Designing a minibinder against PtsN

The target is PtsN, the PTS IIA-like nitrogen-regulatory protein of Pseudomonadota. The binder is a 74-residue miniprotein that meets it with two helices.

Target sequence: MPAFYSMNAIAQLLTQDAIVLTAKPVTKEALFAEAAKALGQRLGVSEAMIHDCLKMREQLGSTGLGQGVGIPHGRLKGLRQAAGMFYRLNTPIPFDAPDNRPVDLAFFLLVPEQSTEEHLQLLSELAQHFSDPELREKLRSSTEAVEVLTLFASNHV

Starting binder sequence: SRRERNRREKIEILENLGVVLKRDVEDIIADQQEKARKAAKKAGKSLKEALKEIREKYEGLYDQHMANLLAKVD

Predicted complex (target, then binder):
């Protein structure tokens, strides 16, 4: 069954506790703070370090892709492997996205500082997944974390 | 048509990734070049070629990723 183990790299970053369907932040800053706290708890890494690396990257320019999608990310010292966390917000928030559309689909990505090529590869794969309008529609109608995991795992890009 | 709208949305998202990714590429280049400056100062080696190679590497990776992404639109 080799096909089971060729699941895409984005799906491999997620577990059920990395899928958040219940958060209600009203600003990008509140979302980032909440994600940093959750990632810190899950990874056993300093919440402040995670928050800072996400803010530092976002300050270079918005990580919004348009169509309600954001891919906030950062390179983190001391991290051993890439990690992801996905938020579907029932109320979209301002994100300074290039199409001026607020974001309701946010995929947080942390990458080890030294893994520069993996960093670029994972961002490219994220955008490829989110460029699929059917995936965006299905993510917006999902009600359970396991549905979201299945969507990322079965999406072909 | 719906097909044309879907294609435009795909292209827009991928072009917006290009902007996002370029900022990451420039940030990586700056970080790698700073590390190269520190190493060259410590070792007393020529810096110019190392800085050029770093830029060429990551600009090449950017071009490769964007070409691959856009080739899959259709």
């Amino acid at each position: 069954m080799p096909a089971f183990y060729s699941m895409n790299a984005i799906a491999q970053l997620l577990t059920q506790d990395a899928i958040v369907l219940t958060a209600k932040p009203v600003t990008k800053e509140a979302l980032f703070a909440e994600a940093a706290k959750a990632l810190g708890q899950r990874l056993g890494v300093s919440e402040a370090m995670i928050h800072d690396c996400l803010k530092m990257r976002e300050q270079l320019g918005s990580t919004g892709l348009g169509q309600g999608v954001g891919i906030p990310h950062g390179r983190l010292k001391g991290l051993r492997q890439a990690a992801g966390m996905f938020y579907r917000l029932n109320t979209p928030i301002p994100f300074d996205a290039p199409d001026n559309r607020p974001v309701d689909l946010a995929f947080f990505l942390l990458v080890p500082e030294q893994s520069t090529e993996e960093h670029l590869q994972l961002l490219s794969e994220l955008a490829q997944h989110f460029s699929d309008p059917e995936l965006r529609e299905k993510l917006r109608s999902s009600t359970e974390a396991v549905e979201v995991l299945t969507l990322f795992a079965s999406n072909h890009v | 048509s719906r097909r044309e709208r879907n294609r435009r949305e795909k292209i827009e998202i991928l072009e917006n990734l290009g902007v996002v990714l370029k900022r990451d590429v420039e940030d990586i280049i700056a970080d790698q070049q700073e590390k190269a400056r520190k190493a060259a100062k410590k070792a007393g080696k020529s810096l110019k070629e190392a800085l050029k190679e770093i830029r060429e590497k990551y600009e090449g990776l950017y071009d490769q990723h964007m070409a691959n992404l856009l080739a899959k639109v259709d």

The site on PtsN includes a helical stretch from Thr116 to Ser131, with Leu120, Leu123 and Ala127 along it, beside a loop carrying Leu65 and Gln67. Charged and polar target residues, among them Arg57, His73, Arg75, Glu117 and Arg136, surround this largely nonpolar surface.

Every structure and binding outcome described here is a computational prediction, not a measurement. Each variant is built on the best design so far and compared with it, and its changes are carried forward only if it scores higher.

1. What happens with E15D, which shortens an acidic side chain in the binder's first helix? Result: The variant scores about level with the starting design. Neither Glu15 nor Asp15 makes lasting contact with the target, and the charge stays the same, so the interface probably has little to respond to. The starting design remains in place.

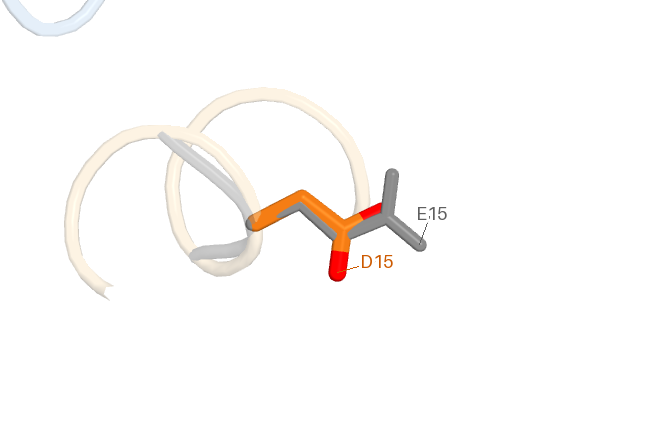
The E15D change, with no target residue near enough to draw; close-ups show the old side chain in gray, the new one in orange and target residues in blue. Only one of the repeated predictions is pictured each time, with dashes for its possible hydrogen bonds; only those that persist from model to model count as bonds in the text.

2. How does the binder fare with L51K, which trades a nonpolar side chain for a positive one in the second helix? Result: The change is computed to be favorable, and this variant becomes the best design so far. The contacts do not explain the gain, since neither Leu51 nor Lys51 consistently reaches the target. Lysine may suit the binder's own surface or overall charge better, but that is conjecture. Lys51 is carried forward.

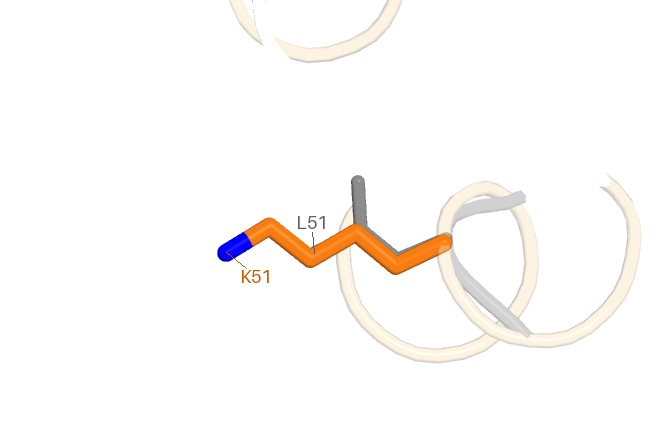
The L51K change, with no target residue within drawing range.

3. What follows from D27L, leucine in place of aspartate in the first helix? Result: The change is predicted to be tolerated, with no advantage, and is not kept. Binder Asp27 lies against target Leu60 and forms a salt bridge with target Arg75, whereas Leu27 keeps only the Leu60 contact. Nearby, binder Arg23 settles against target Arg57 and Leu60, while binder Asp24 loses its hydrogen bond to target His119. A better nonpolar match with Leu60 may offset the lost charge pairing.

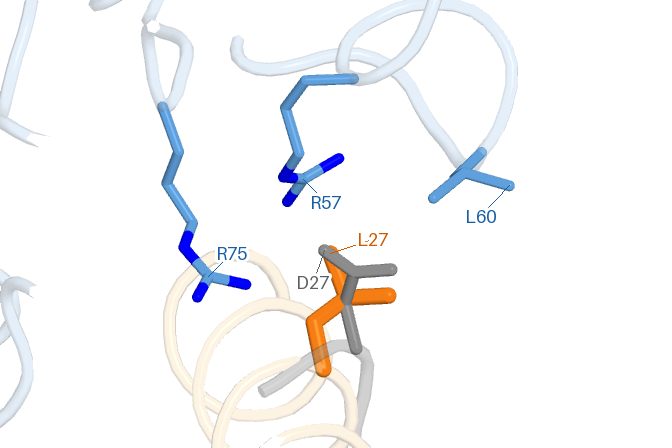
The D27L change beside target Arg57, Leu60 and Arg75.

4. What does E15D do now that the binder carries Lys51? Result: The computed outcome is again neutral. Binder position 15 stays clear of the target with either acid, which suggests that the length of this side chain matters little. Glu15 is retained.

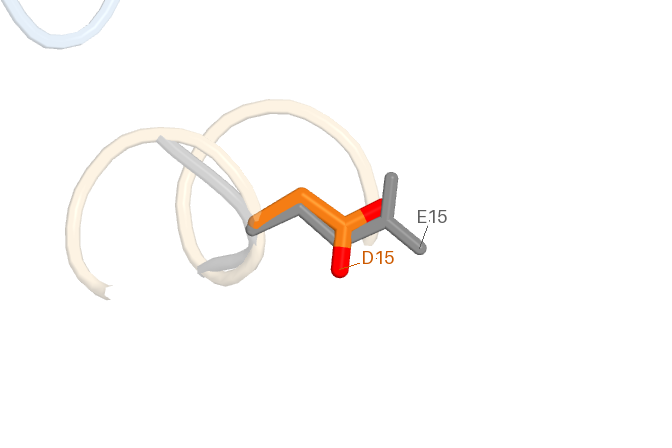
The E15D change, with no target residue close enough to appear.

5. How does E9Y, an aromatic ring in place of an acid early in the first helix, affect the design? Result: It scores about the same as the best design so far and is set aside. Binder Glu9 touches target Gln67 and pairs with target Arg136. Tyr9 still reaches Gln67 but has no negative charge to offer the arginine. That salt bridge appears dispensable, perhaps because exposed ion pairs must compete with water.

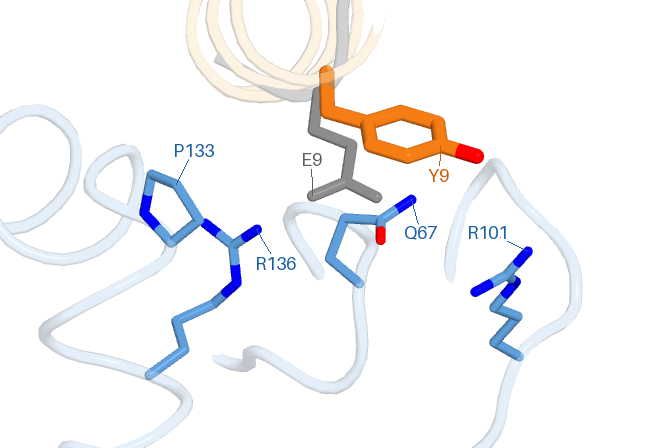
The E9Y change with target Gln67, Arg101, Pro133 and Arg136.

6. What is the effect of I13V, which removes one carbon from a branched side chain in the first helix? Result: Predicted binding is essentially unchanged. Binder Val13 rests against target Leu65, Gln67 and Ser131, just as Ile13 does. The smaller residue seems sufficient to cover this patch, but it brings no gain, so Ile13 stays.

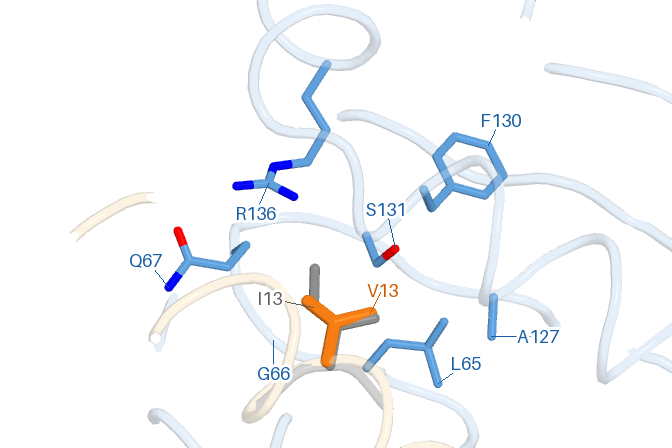
The I13V change among target residues including Leu65, Gln67 and Ser131.

7. What about V20I, which adds one carbon further along the same helix? Result: The variant is neither a better nor a poorer predicted binder, and Val20 stays. Both binder residues touch target Thr63 and hydrogen-bond to target Arg57 through their backbone. Ile20 also reaches target Leu65 and Ile71, but other contacts slip, including the one between binder Ile28 and target Leu120. The gains and losses may cancel.

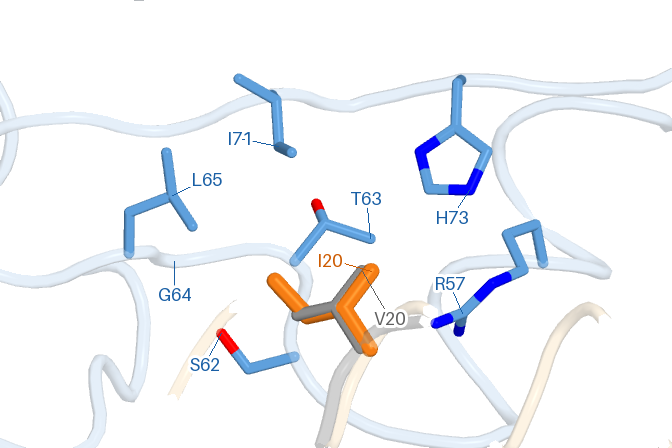
The V20I change near target Arg57, Thr63, Leu65 and Ile71.

8. How does the design respond to L17F+D27L+Q32E, all in the first helix? Result: The combination is predicted to be advantageous and becomes the best design so far, with all three changes carried forward. Binder Leu17 sits on target Leu123, Ser124 and Ala127. Phe17 keeps these partners and extends to target Leu65 and Ile71, so its broad ring spans the nonpolar surface between helix and loop. Binder Leu27 again gives up the salt bridge to target Arg75 while staying on Leu60, and binder position 32 only grazes target Thr116 as either residue. Since D27L alone was neutral, Phe17 is the likeliest source of the gain, although no variant isolates it.

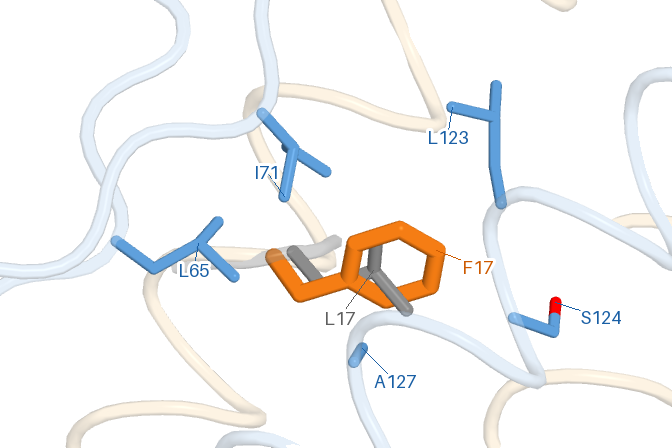
The L17F change with target Leu65, Ile71, Leu123, Ser124 and Ala127.

9. What comes of E9A+K10A+L21Q, which trims two charged side chains and makes a leucine polar in the first helix? Result: This variant is a poorer predicted binder and is dropped. Binder Ala9 cannot pair with target Arg136, and binder Ala10 keeps target Ser131 but loses Pro133. Binder Leu21 lies against target Leu120 and Leu123. Gln21 leaves Leu123 and instead hydrogen-bonds to target Ser124 and the backbone of Leu120. Those bonds may not repay the cost of placing an amide among leucines. Losing the Arg136 pairing was tolerated in E9Y, which makes L21Q a reasonable suspect, but the three changes cannot be separated here.

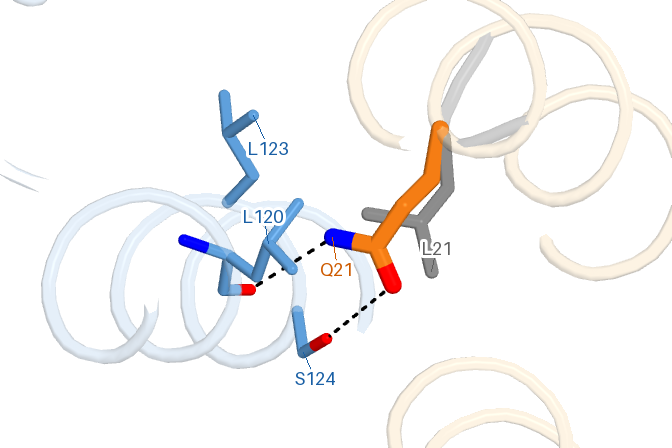
The L21Q change beside target Leu120, Leu123 and Ser124.

10. What does Y58T, a smaller hydroxyl-bearing residue in the second helix, do? Result: The change is computed to be unfavorable, and Tyr58 is retained. Binder Tyr58 both leans on target Thr116 and hydrogen-bonds to it, whereas Thr58 has no persistent partner on the target. The salt bridge from binder Lys57 to target Glu117 also disappears. Threonine is probably too short to bridge the gap: a hydroxyl is useful only if the side chain can deliver it to a partner.

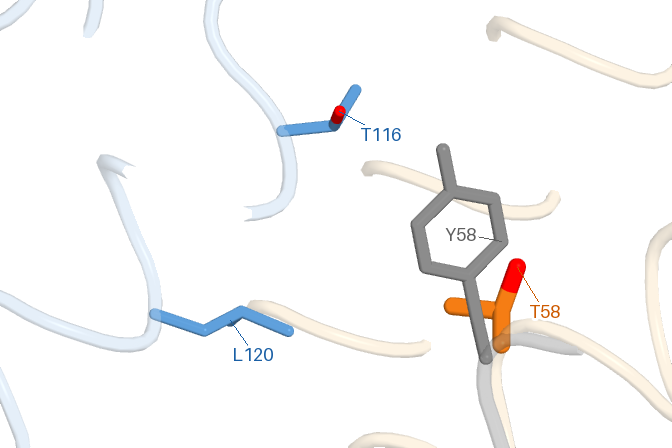
The Y58T change with target Thr116 and Leu120.

11. How does K10N+R23H+D24Q, a set of polar replacements in the first helix, compare? Result: It scores on a par with the best design so far and is not adopted. Binder Asn10 hydrogen-bonds to target Ser131, replacing the contacts of Lys10 with Ser131 and Pro133. Binder His23 stays on target Arg57 but loses Leu60. Binder Gln24 gives up the salt bridge that Asp24 makes with Arg57, keeps the hydrogen bond to target His73, and lies against target His119, Leu120 and Leu123. A neutral hydrogen-bonding residue thus seems workable at position 24, at least in this company.

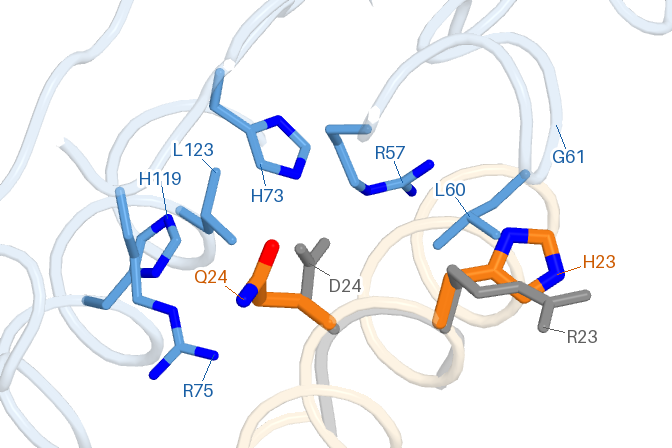
The D24Q and R23H changes near target Arg57, Leu60, His73, His119 and Leu123.

12. What is the outcome of I13V+G18A+E32Q, again in the first helix? Result: The set is predicted to be tolerated without improvement, so none of it is kept. Binder Val13 holds target Leu65, Gln67 and Ser131 but misses Arg136, which Ile13 reaches in this background. Binder position 18 stays off the target as glycine or alanine, and binder Gln32 sits more firmly on target Thr116 than Glu32 does. Restoring glutamine at no apparent cost suggests that Q32E contributed little in variant 8.

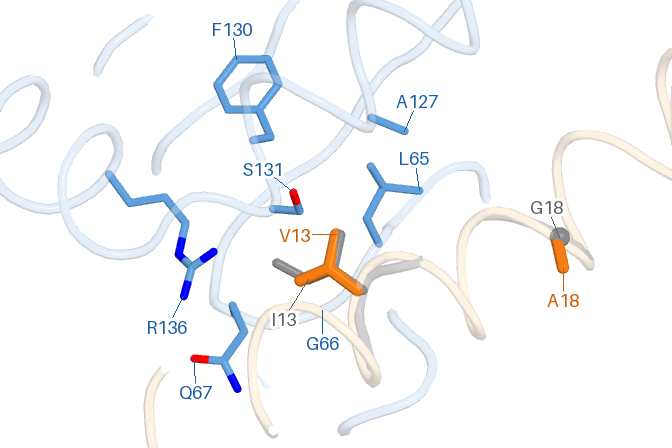
The I13V and G18A changes, with target residues including Leu65, Gln67, Ser131 and Arg136.

13. What does I13V do by itself in the binder that carries Phe17? Result: The computed effect is once more negligible, and Ile13 remains. Binder Val13 again loses target Arg136 while keeping Leu65, Gln67 and Ser131. With the change now isolated, the extra reach of isoleucine appears to add little.

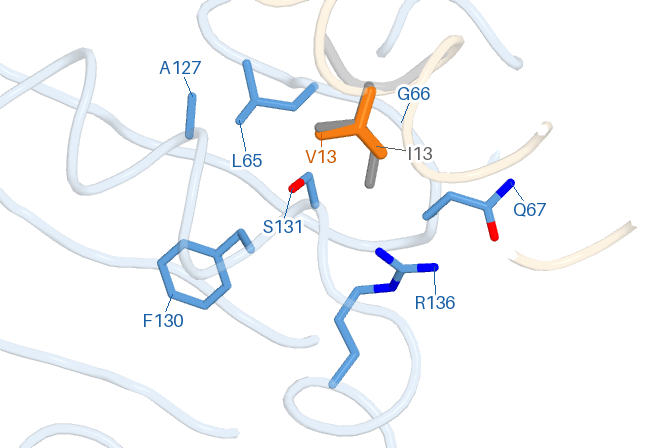
The I13V change near target Leu65, Gln67, Ser131 and Arg136.

14. Where does E9F+I13L+Y58Q, with changes in both helices, leave the design? Result: The combination is predicted to be damaging and is discarded. Binder Phe9 and Leu13 each lose target Arg136 but keep their other partners, much as Tyr9 and Val13 did without penalty. Binder Gln58 loses the hydrogen bond and contact with target Thr116 and only brushes Leu120. The parallel with Y58T points to the missing tyrosine as the probable cause, though the other changes may contribute.

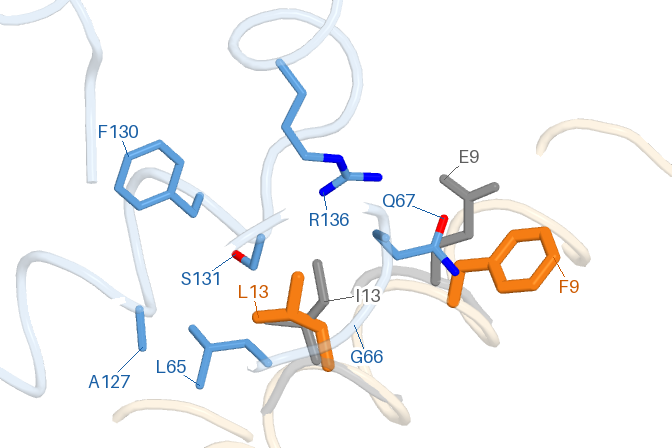
The I13L and E9F changes among target residues including Leu65, Gln67, Ser131 and Arg136.

15. What happens with N6W+V20T+K57N, two changes in the first helix and one in the second? Result: The variant scores about even with the best design so far and is not carried forward. Binder Trp6 keeps the contact that Asn6 makes with target Pro133 and adds Glu134. Binder Thr20 loses target Thr63 but retains the backbone hydrogen bond to target Arg57, which needs no particular side chain. Binder Asn57 hardly reaches target Glu117, so the salt bridge made by Lys57 is gone. Unless the tryptophan compensates, that pairing is minor, which would suggest that Y58T suffered mainly from losing Thr116.

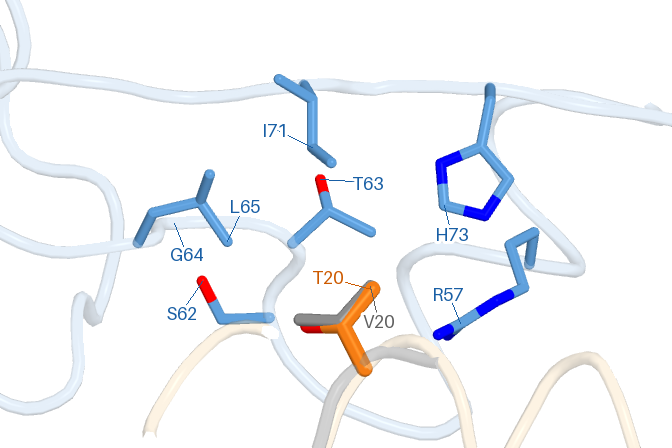
The V20T change near target Arg57, Thr63, Leu65 and Ile71.

16. How does the binder fare with N16S, a shorter polar residue in the first helix? Result: Predicted binding stays about the same, and Asn16 is kept. Binder Asn16 hydrogen-bonds to the backbone of target Leu65 and touches Leu65 and Pro98. Ser16 only rests against Leu65. The lost bond seems to be worth little, perhaps because water can satisfy the backbone instead.

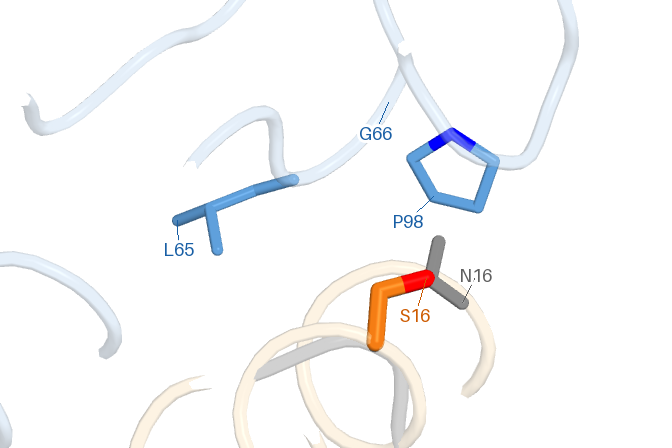
The N16S change with target Leu65, Gly66 and Pro98.

The best design overall is variant 8, which carries L17F+D27L+Q32E+L51K relative to the start. It scores far above the starting design, and its interface is predicted with confidence.

Final binder sequence: SRRERNRREKIEILENFGVVLKRDVELIIADEQEKARKAAKKAGKSLKEAKKEIREKYEGLYDQHMANLLAKVD

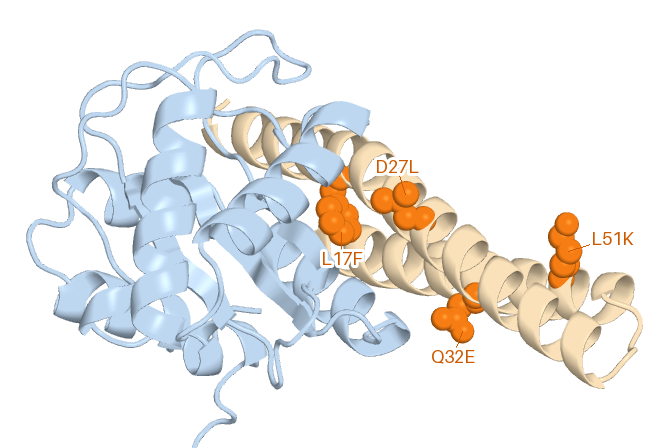
The whole final complex, with the target in pale blue, the binder in pale orange and the side chains that differ from the start as orange spheres.

The predictions favor a binder that covers the nonpolar center of the PtsN site with nonpolar side chains. That means a large aromatic at binder position 17, spanning target Leu65, Ile71, Leu123 and Ala127, and leucine at position 21 against target Leu120 and Leu123, although the evidence for both comes from combined changes. Binder position 13 takes either isoleucine or valine against target Leu65. On the second helix, the predictions favor tyrosine at position 58, long enough to lie on target Thr116 and hydrogen-bond to it. They also favor lysine over leucine at position 51, for reasons the interface does not reveal.

The polar contacts look more forgiving. Salt bridges from binder positions 9, 24, 27 and 57, and the hydrogen bond from position 16, are each absent in some variant with no net predicted cost. Both residues tried at binder position 24 hydrogen-bond to target His73, so keeping that ability is prudent. The things to avoid, on these predictions, are a side chain at position 58 that cannot reach target Thr116 and, less certainly, a polar residue at position 21 together with alanines at 9 and 10.